# Mutating a nanobody against the transcription antiterminator LicT

Target, LicT: MTYHLVNAKSDVAQVQETIQITNLINGIIDIIQLQYSMQLDTSSFNYSRFISHLRILLVRFLRNKHRDEAPLDPAMLGFMKIKYSKAYETADRIAIYLQAKMNWTLDTDDKFYLVLHIWRVTSRQEN

Starting nanobody (both chains numbered sequentially, without an antibody scheme): QVQLQESGGGLVQAGGSLRLSCAASGITFEFVDLAWYRQTPGKQRERIAIINLFGAIEYVDSVKGRFTISRDDAKNTMYLQMNSLIPEDTAVYYCNLVRYDGFGRDNFWGRGTQVTVSS

Predicted complex (target, then binder):
Amino acid sequence: MTYHLVNAKSDVAQVQETIQITNLINGIIDIIQLQYSMQLDTSSFNYSRFISHLRILLVRFLRNKHRDEAPLDPAMLGFMKIKYSKAYETADRIAIYLQAKMNWTLDTDDKFYLVLHIWRVTSRQEN
Amino acid sequence: QVQLQESGGGLVQAGGSLRLSCAASGITFEFVDLAWYRQTPGKQRERIAIINLFGAIEYVDSVKGRFTISRDDAKNTMYLQMNSLIPEDTAVYYCNLVRYDGFGRDNFWGRGTQVTVSS
Repeated sequence: MTYHLVNAKSDVAQVQETIQITNLINGIIDIIQLQYSMQLDTSSFNYSRFISHLRILLVRFLRNKHRDEAPLDPAMLGFMKIKYSKAYETADRIAIYLQAKMNWTLDTDDKFYLVLHIWRVTSRQEN
Repeated sequence: QVQLQESGGGLVQAGGSLRLSCAASGITFEFVDLAWYRQTPGKQRERIAIINLFGAIEYVDSVKGRFTISRDDAKNTMYLQMNSLIPEDTAVYYCNLVRYDGFGRDNFWGRGTQVTVSS
């Protein structure tokens, strides 16, 4: 039940967080689309999964929280650099963007999942 | 929609060989782990072989040296070559695919194929 009264501090913080996440996601999508010279299919399952992943990632950084799962083997990212080089380069540009904009440092697992998702949303468009 | 279909099971005499296949549809073998499990009546499913997304392979001790897991990404198919079969290998064999996406891991399973090793 909603009283239509706004708790000014809590509601402002939620709006500010939502705006910030939206702007960061838009920046990330812009980087990918520029790097691949393409428009992503926003109706695709892979795109929907990617956006959901980005929200979880960005909220985790905004709230200074840690992943509960055991870390992936660091060699996984090195393999990605070789086999999925364009997606890796794009993930690296996103990491630079987030560092510059927010002073956030992505770890190996964050980069691995970025490479994975970038490849999935772009794979049919690469010549 | 992801579907996994096992084939190649059946009845074989001890000392014999079988080759199991698992064909996947609705998914490519990028960013996936592939595994074979087996289950005997009254026991939990046991993972016996895995080939991870890098191609690294692990086996349980009871099959090491006798079984070989492999994948053919062009055919979207995983294999299990089973040599020197013993009656203790009698089980239902299941194909497993684990898809990574950052929310946890999506597990996909085949329906299973019966392998029966007669003495």

All structures and binding effects described here were predicted by computation, and none was measured.

## D33S/L53M

Under D33S/L53M, predicted affinity for the target went up. In the binder's CDR2, Met53 packed against the target's Met76 and Phe112, as leucine had. In CDR1, Asp33 had made no lasting contact, and Ser33 only grazed the same methionine. The binder's Phe31, Asn52 and Phe54 gained packing, while its Arg99 no longer lay near the like charge of LicT's Arg120, although Tyr100 lost a backbone hydrogen bond to that arginine. A flexible methionine and the removal of an unpaired charge may have let the loops settle against this greasy surface. The mutant became the parent, the basis for further mutation.

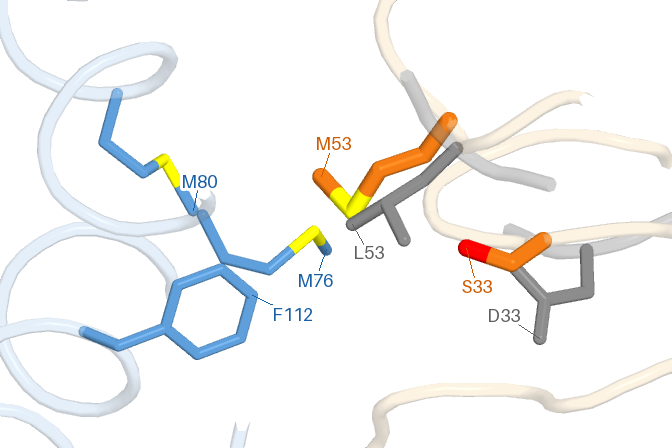
D33S/L53M near the target's Met76, Met80 and Phe112, with old side chains gray, new ones orange and target residues blue. The close-ups each come from a single predicted structure, whose polar contacts are dashed; the discussion ignores those that don't recur across predictions.

## D101E

When the binder was modified through D101E, its predicted affinity rose. In the parent's CDR3, Asp101 had only brushed the target's Arg49 and Arg120. Glu101 formed salt bridges with both and a hydrogen bond to the target's His53. The extra methylene probably brought the same negative charge within better reach of these partners. The binder's Phe54 and Phe103 also gained packing, though the latter left LicT's Ile56. D101E was carried forward.

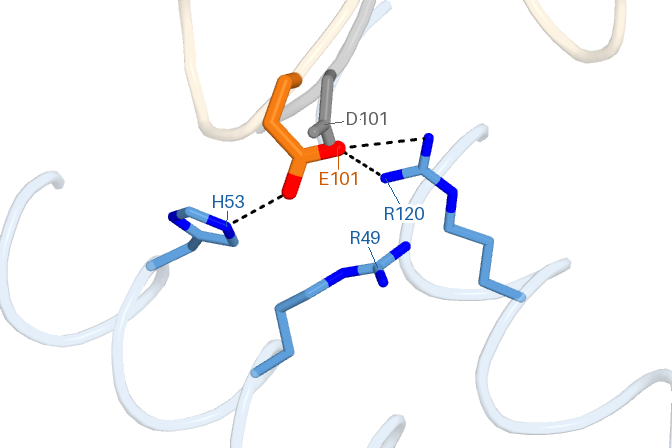
D101E with the target's Arg49, His53 and Arg120.

## V98I/N107H

The model indicated that V98I/N107H strengthened the interface. Neither CDR3 position touched the target consistently, before or after. Elsewhere, the binder's Gly102 gained a backbone hydrogen bond to LicT's His53, and its Tyr100 lost packing on LicT's Leu72. The contacts offered no direct explanation, although the mutations may have influenced the shape of the loop. Both entered the parent.

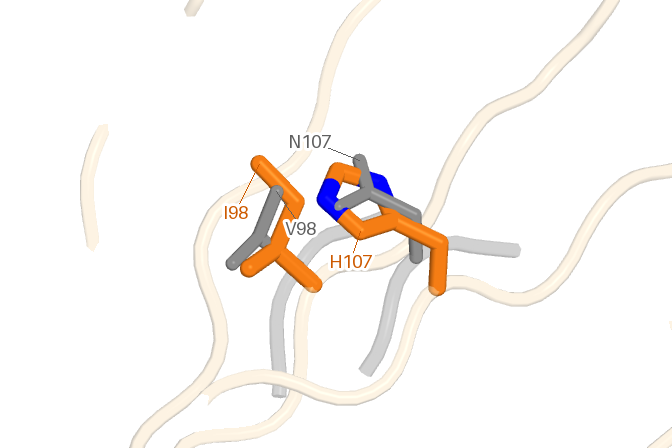
V98I/N107H, with no target residue near enough to be drawn.

## E101S/F103Y

Carrying E101S/F103Y, the binder was expected to attach less firmly. Short, neutral Ser101 kept none of the glutamate's contacts with the target's Arg49, Arg120 and His53. Phe103 had packed against LicT's His53, Leu57, Asp110, Tyr113, Leu114 and His117, with a backbone hydrogen bond to Arg67, whereas Tyr103 rested only on Ile56. Either the missing charge or a poorly accommodated hydroxyl could have accounted for the decline. The parent was retained.

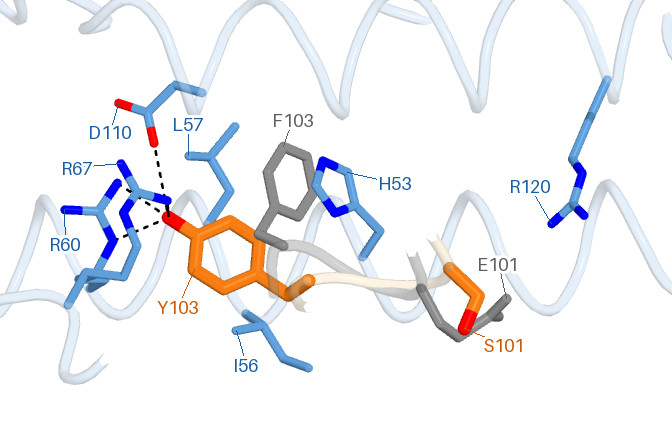
E101S/F103Y with target residues including His53, Ile56, Leu57 and Arg120.

## E101T/R105I

Under E101T/R105I, predicted affinity went down sharply. The mutant had no reliable binding pose, so only the parent's contacts could suggest why. Threonine removed the charge at binder position 101. Also in CDR3, Arg105 had gripped a target loop, forming a salt bridge with Glu69, hydrogen bonding to the backbone of Ala70 and packing on Leu72. An isoleucine side chain could supply neither polar interaction. The pair was discarded.

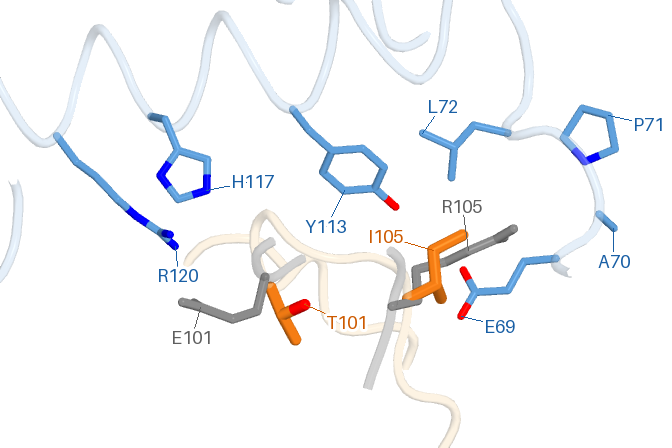
E101T/R105I with target residues including Glu69, Ala70, Leu72 and Arg120.

## F31Y/F103D

With the binder modified through F31Y/F103D, its computed affinity rose. Tyr31 preserved the phenylalanine's packing on the target's Leu116, Trp119 and Arg120 and added a hydrogen bond to Trp119. It gave up LicT's Tyr84, which the binder's Phe54 now touched.

Asp103 traded the broad packing of an aromatic ring for a salt bridge with the target's Arg60, while lying against Ile56 and Leu57 and keeping the backbone hydrogen bond to Arg67. Each new polar group thus found a partner, although their contributions could not be separated. This mutant became the parent.

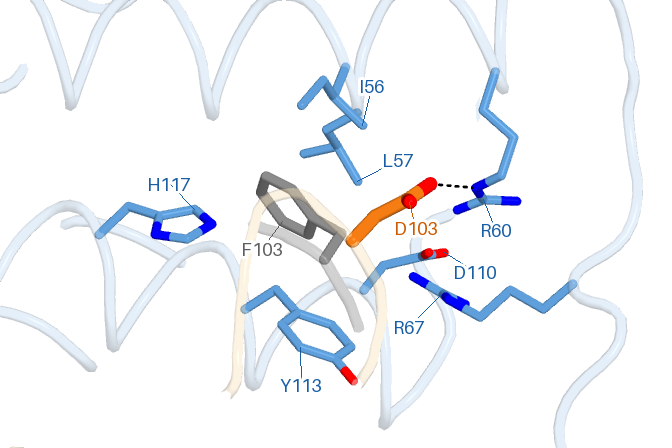
F103D with target residues including Ile56, Leu57, Arg60 and Arg67.

## F54Y/G104Y

According to the model, F54Y/G104Y greatly weakened the interface, leaving no dependable pose. In the parent, Phe54 of CDR2 nestled among the target's Met76, Phe79, Met80, Lys83, Tyr84 and Phe112, a largely nonpolar site where a hydroxyl might be costly to bury. Gly104 of CDR3 made a backbone hydrogen bond to LicT's Tyr113, and a large ring there might have crowded the loop. Neither mutation was kept.

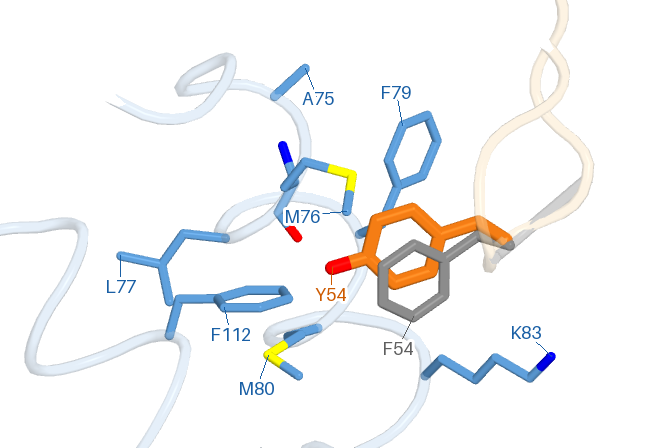
F54Y, laid onto the parent's pose, with target residues including Met76, Phe79, Met80 and Phe112.

## F54Y/A56F

Carrying F54Y/A56F, the binder was predicted to attach far less firmly. No trustworthy pose emerged. The binder's small Ala56 had packed on the target's Phe79, and phenylalanine may have been too bulky for that space. Its appearance in both this mutant and the preceding one cast suspicion on F54Y, but it was not tested alone. The parent stood.

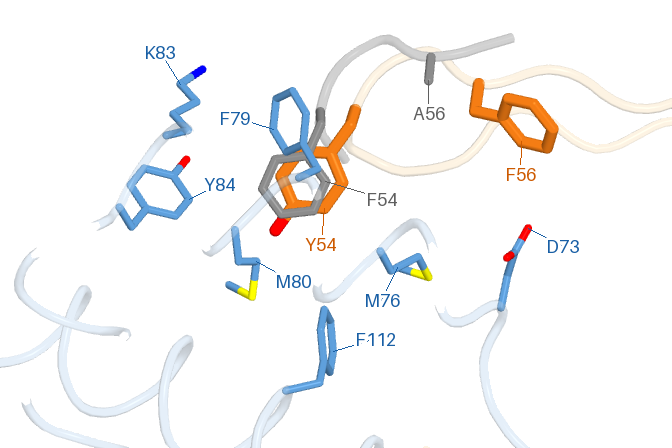
F54Y/A56F with target residues including Met76, Phe79, Met80 and Tyr84.

## Y100F/D103S

Under Y100F/D103S, predicted affinity dropped steeply, and the binder could not be placed with confidence. Its Tyr100, in CDR3, had packed on the target's Met76, Phe112 and Tyr113. Phenylalanine kept the ring and lacked only the hydroxyl, for which no hydrogen bond had been seen. Ser103 offered neither aspartate's charge for LicT's Arg60 nor the broad packing of the earlier phenylalanine. That was a plausible cause, though Y100F could not be cleared. Both were dropped.

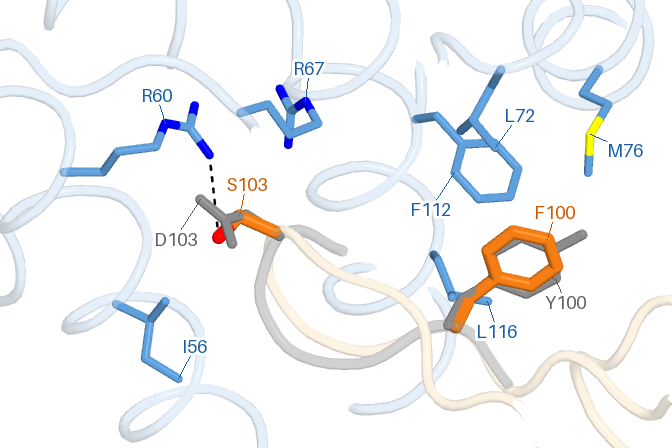
Y100F/D103S with target residues including Arg60, Arg67, Met76 and Phe112.

## A56W/Y100V

When the binder was altered through A56W/Y100V, its predicted affinity fell substantially. Again there was no credible pose. Tryptophan introduced a very large side chain where alanine had already reached the target's Phe79, while valine was probably too short to replace the tyrosine ring against LicT's Met76, Phe112 and Tyr113. Both mutations were hydrophobic, suggesting that fit mattered as well as greasiness. The parent was unchanged.

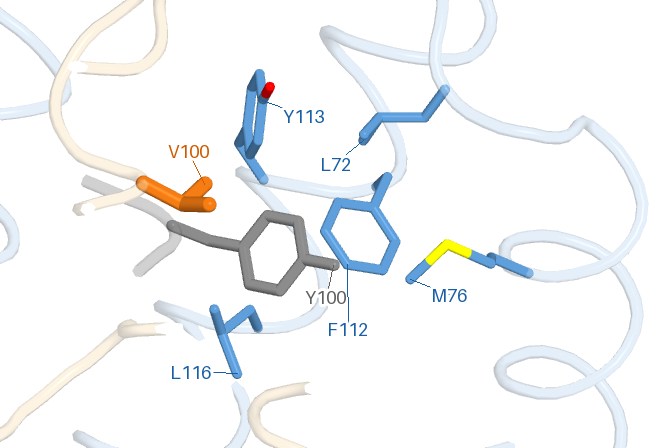
Y100V with the target's Leu72, Met76, Phe112, Tyr113 and Leu116.

## Y31R/F54L

The model suggested that Y31R/F54L severely weakened the interface, and its placement of the mutant was unreliable. Arginine put a positive charge where the binder's Tyr31 had lain against the target's Arg120, inviting repulsion. Leu54 remained nonpolar but lacked the flat face that phenylalanine had presented to the patch around LicT's Phe79. Losing either ring could have been responsible, and the mutant was set aside.

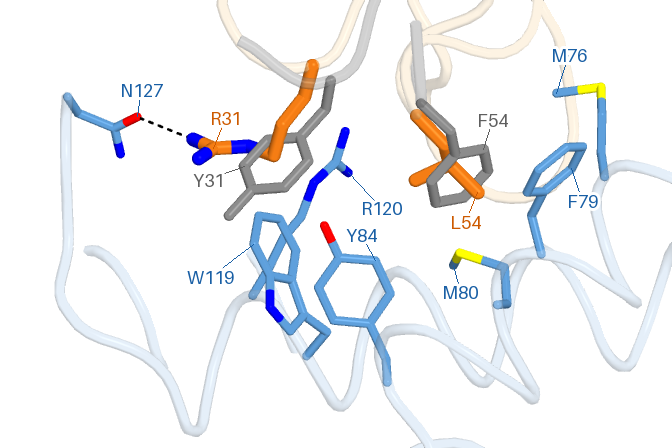
Y31R/F54L with target residues including Phe79, Met80, Trp119 and Arg120.

## D103F/G104S

Carrying D103F/G104S, the binder was expected to attach about as firmly as the parent. Phe103 gave up the salt bridge to the target's Arg60 but recovered its packing on His53, Leu57, Asp110, Tyr113, Leu114 and His117. Ser104 preserved glycine's backbone hydrogen bond to LicT's Tyr113, while the binder's Phe54 lost touch with LicT's Tyr84. Position 103 therefore seemed to admit either charge pairing or aromatic packing, and position 104 a small side chain. With no clear gain, the parent was kept.

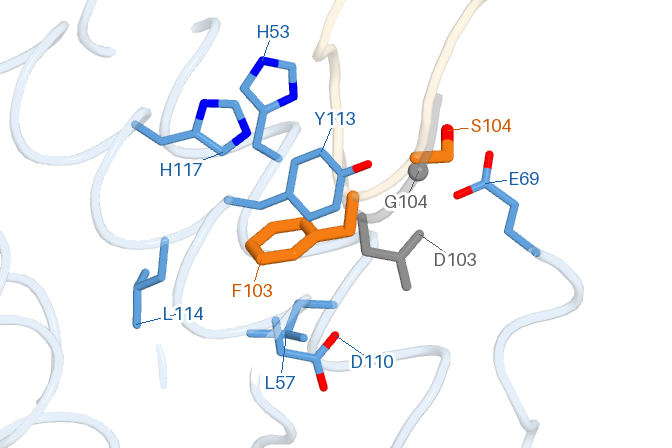
D103F/G104S with target residues including His53, Leu57, Tyr113 and His117.

## D103E/R105K

Under D103E/R105K, predicted affinity went down, although both charges were conserved. The longer Glu103 formed salt bridges with the target's Arg60 and Arg67, but also approached the like charge of Asp110. Lys105 kept only the packing on LicT's Leu72, losing arginine's bonds to Glu69 and Ala70. Lysine's shorter reach and lack of a guanidinium group may have cost more than the added salt bridge returned. The pair was not adopted.

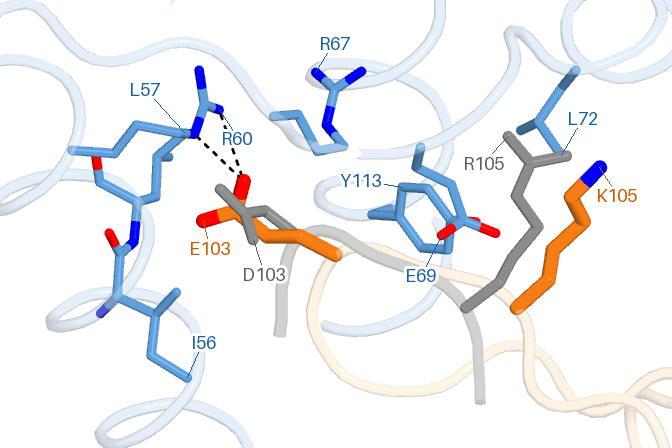
D103E/R105K with target residues including Arg60, Arg67, Glu69 and Leu72.

## R105M

With the binder modified through R105M alone, its computed affinity fell sharply, and no convincing pose remained. Methionine was long and flexible enough, in principle, to pack on the target's Leu72, but it could not reproduce arginine's salt bridge to Glu69 or side-chain hydrogen bond to Ala70. This single mutation isolated the importance of the binder's Arg105 and pointed to its charged tip as the likely reason. The arginine stayed.

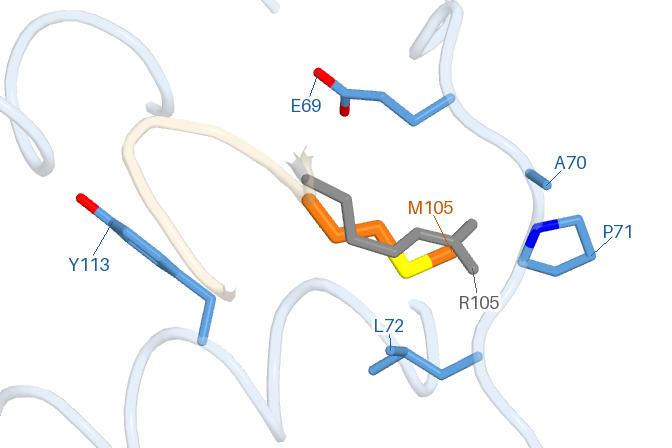
R105M with the target's Glu69, Ala70, Pro71, Leu72 and Tyr113.

## Y31I/M53L

The model indicated that Y31I/M53L greatly weakened the interface. Yet Ile31 still packed on the target's Leu116, Trp119 and Arg120, lacking only the hydrogen bond to Trp119, and Leu53 touched LicT's Met76 and Phe112 as methionine had. The contacts did not explain so large a decline, though touching the same residues need not mean fitting them equally well. The parent was retained.

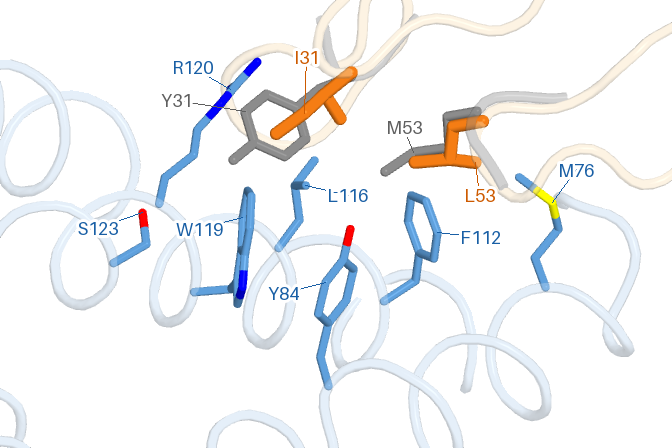
Y31I/M53L with target residues including Met76, Phe112, Leu116 and Trp119.

## The resulting nanobody

The best design combined F31Y/D33S/L53M/V98I/D101E/F103D/N107H. It was predicted to bind far better than the starting nanobody, with a confidently modelled interface.

Final sequence: QVQLQESGGGLVQAGGSLRLSCAASGITFEYVSLAWYRQTPGKQRERIAIINMFGAIEYVDSVKGRFTISRDDAKNTMYLQMNSLIPEDTAVYYCNLIRYEGDGRDHFWGRGTQVTVSS

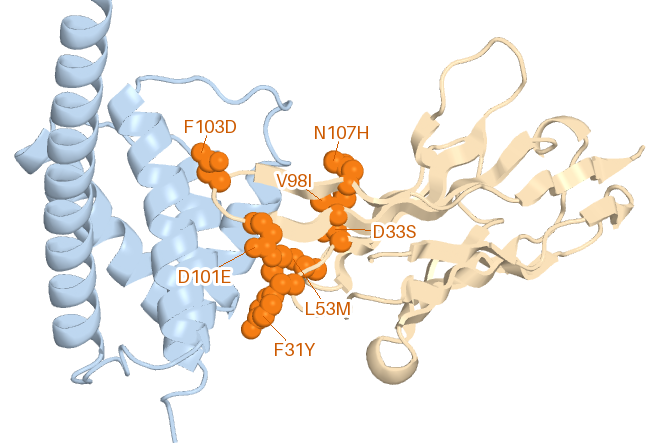
The final complex, with the target pale blue, the binder pale orange and side chains that differ from the start as orange spheres.

## What LicT asked of a binder

The predictions favored nonpolar and aromatic packing on the target's helices. The binder's Met53, Phe54 and Tyr100 covered the patch around LicT's Met76 and Phe112, with a small Ala56 against Phe79. An aromatic residue at binder position 31, tyrosine in the best design, suited the target's Leu116, Trp119 and Arg120.

In CDR3, the predictions favored precisely placed polar groups. The clearest cases, each tested by a single mutation, were Arg105, which held the target's Glu69 and Ala70, and Glu101, which hydrogen bonded to the target's His53, though its earlier salt bridges were not evident in the final model. Binder position 103 accepted aspartate, pairing with LicT's Arg60, or phenylalanine, packing nearby. Small residues at 102 and 104 supplied backbone hydrogen bonds.

The predictions argued most directly against replacing the binder's Arg105. They also disfavored neutralizing its Glu101, adding bulk at 56 or a ring at 104, exchanging Phe54, and removing the rings at 31 or 100, although these warnings all came from paired mutations.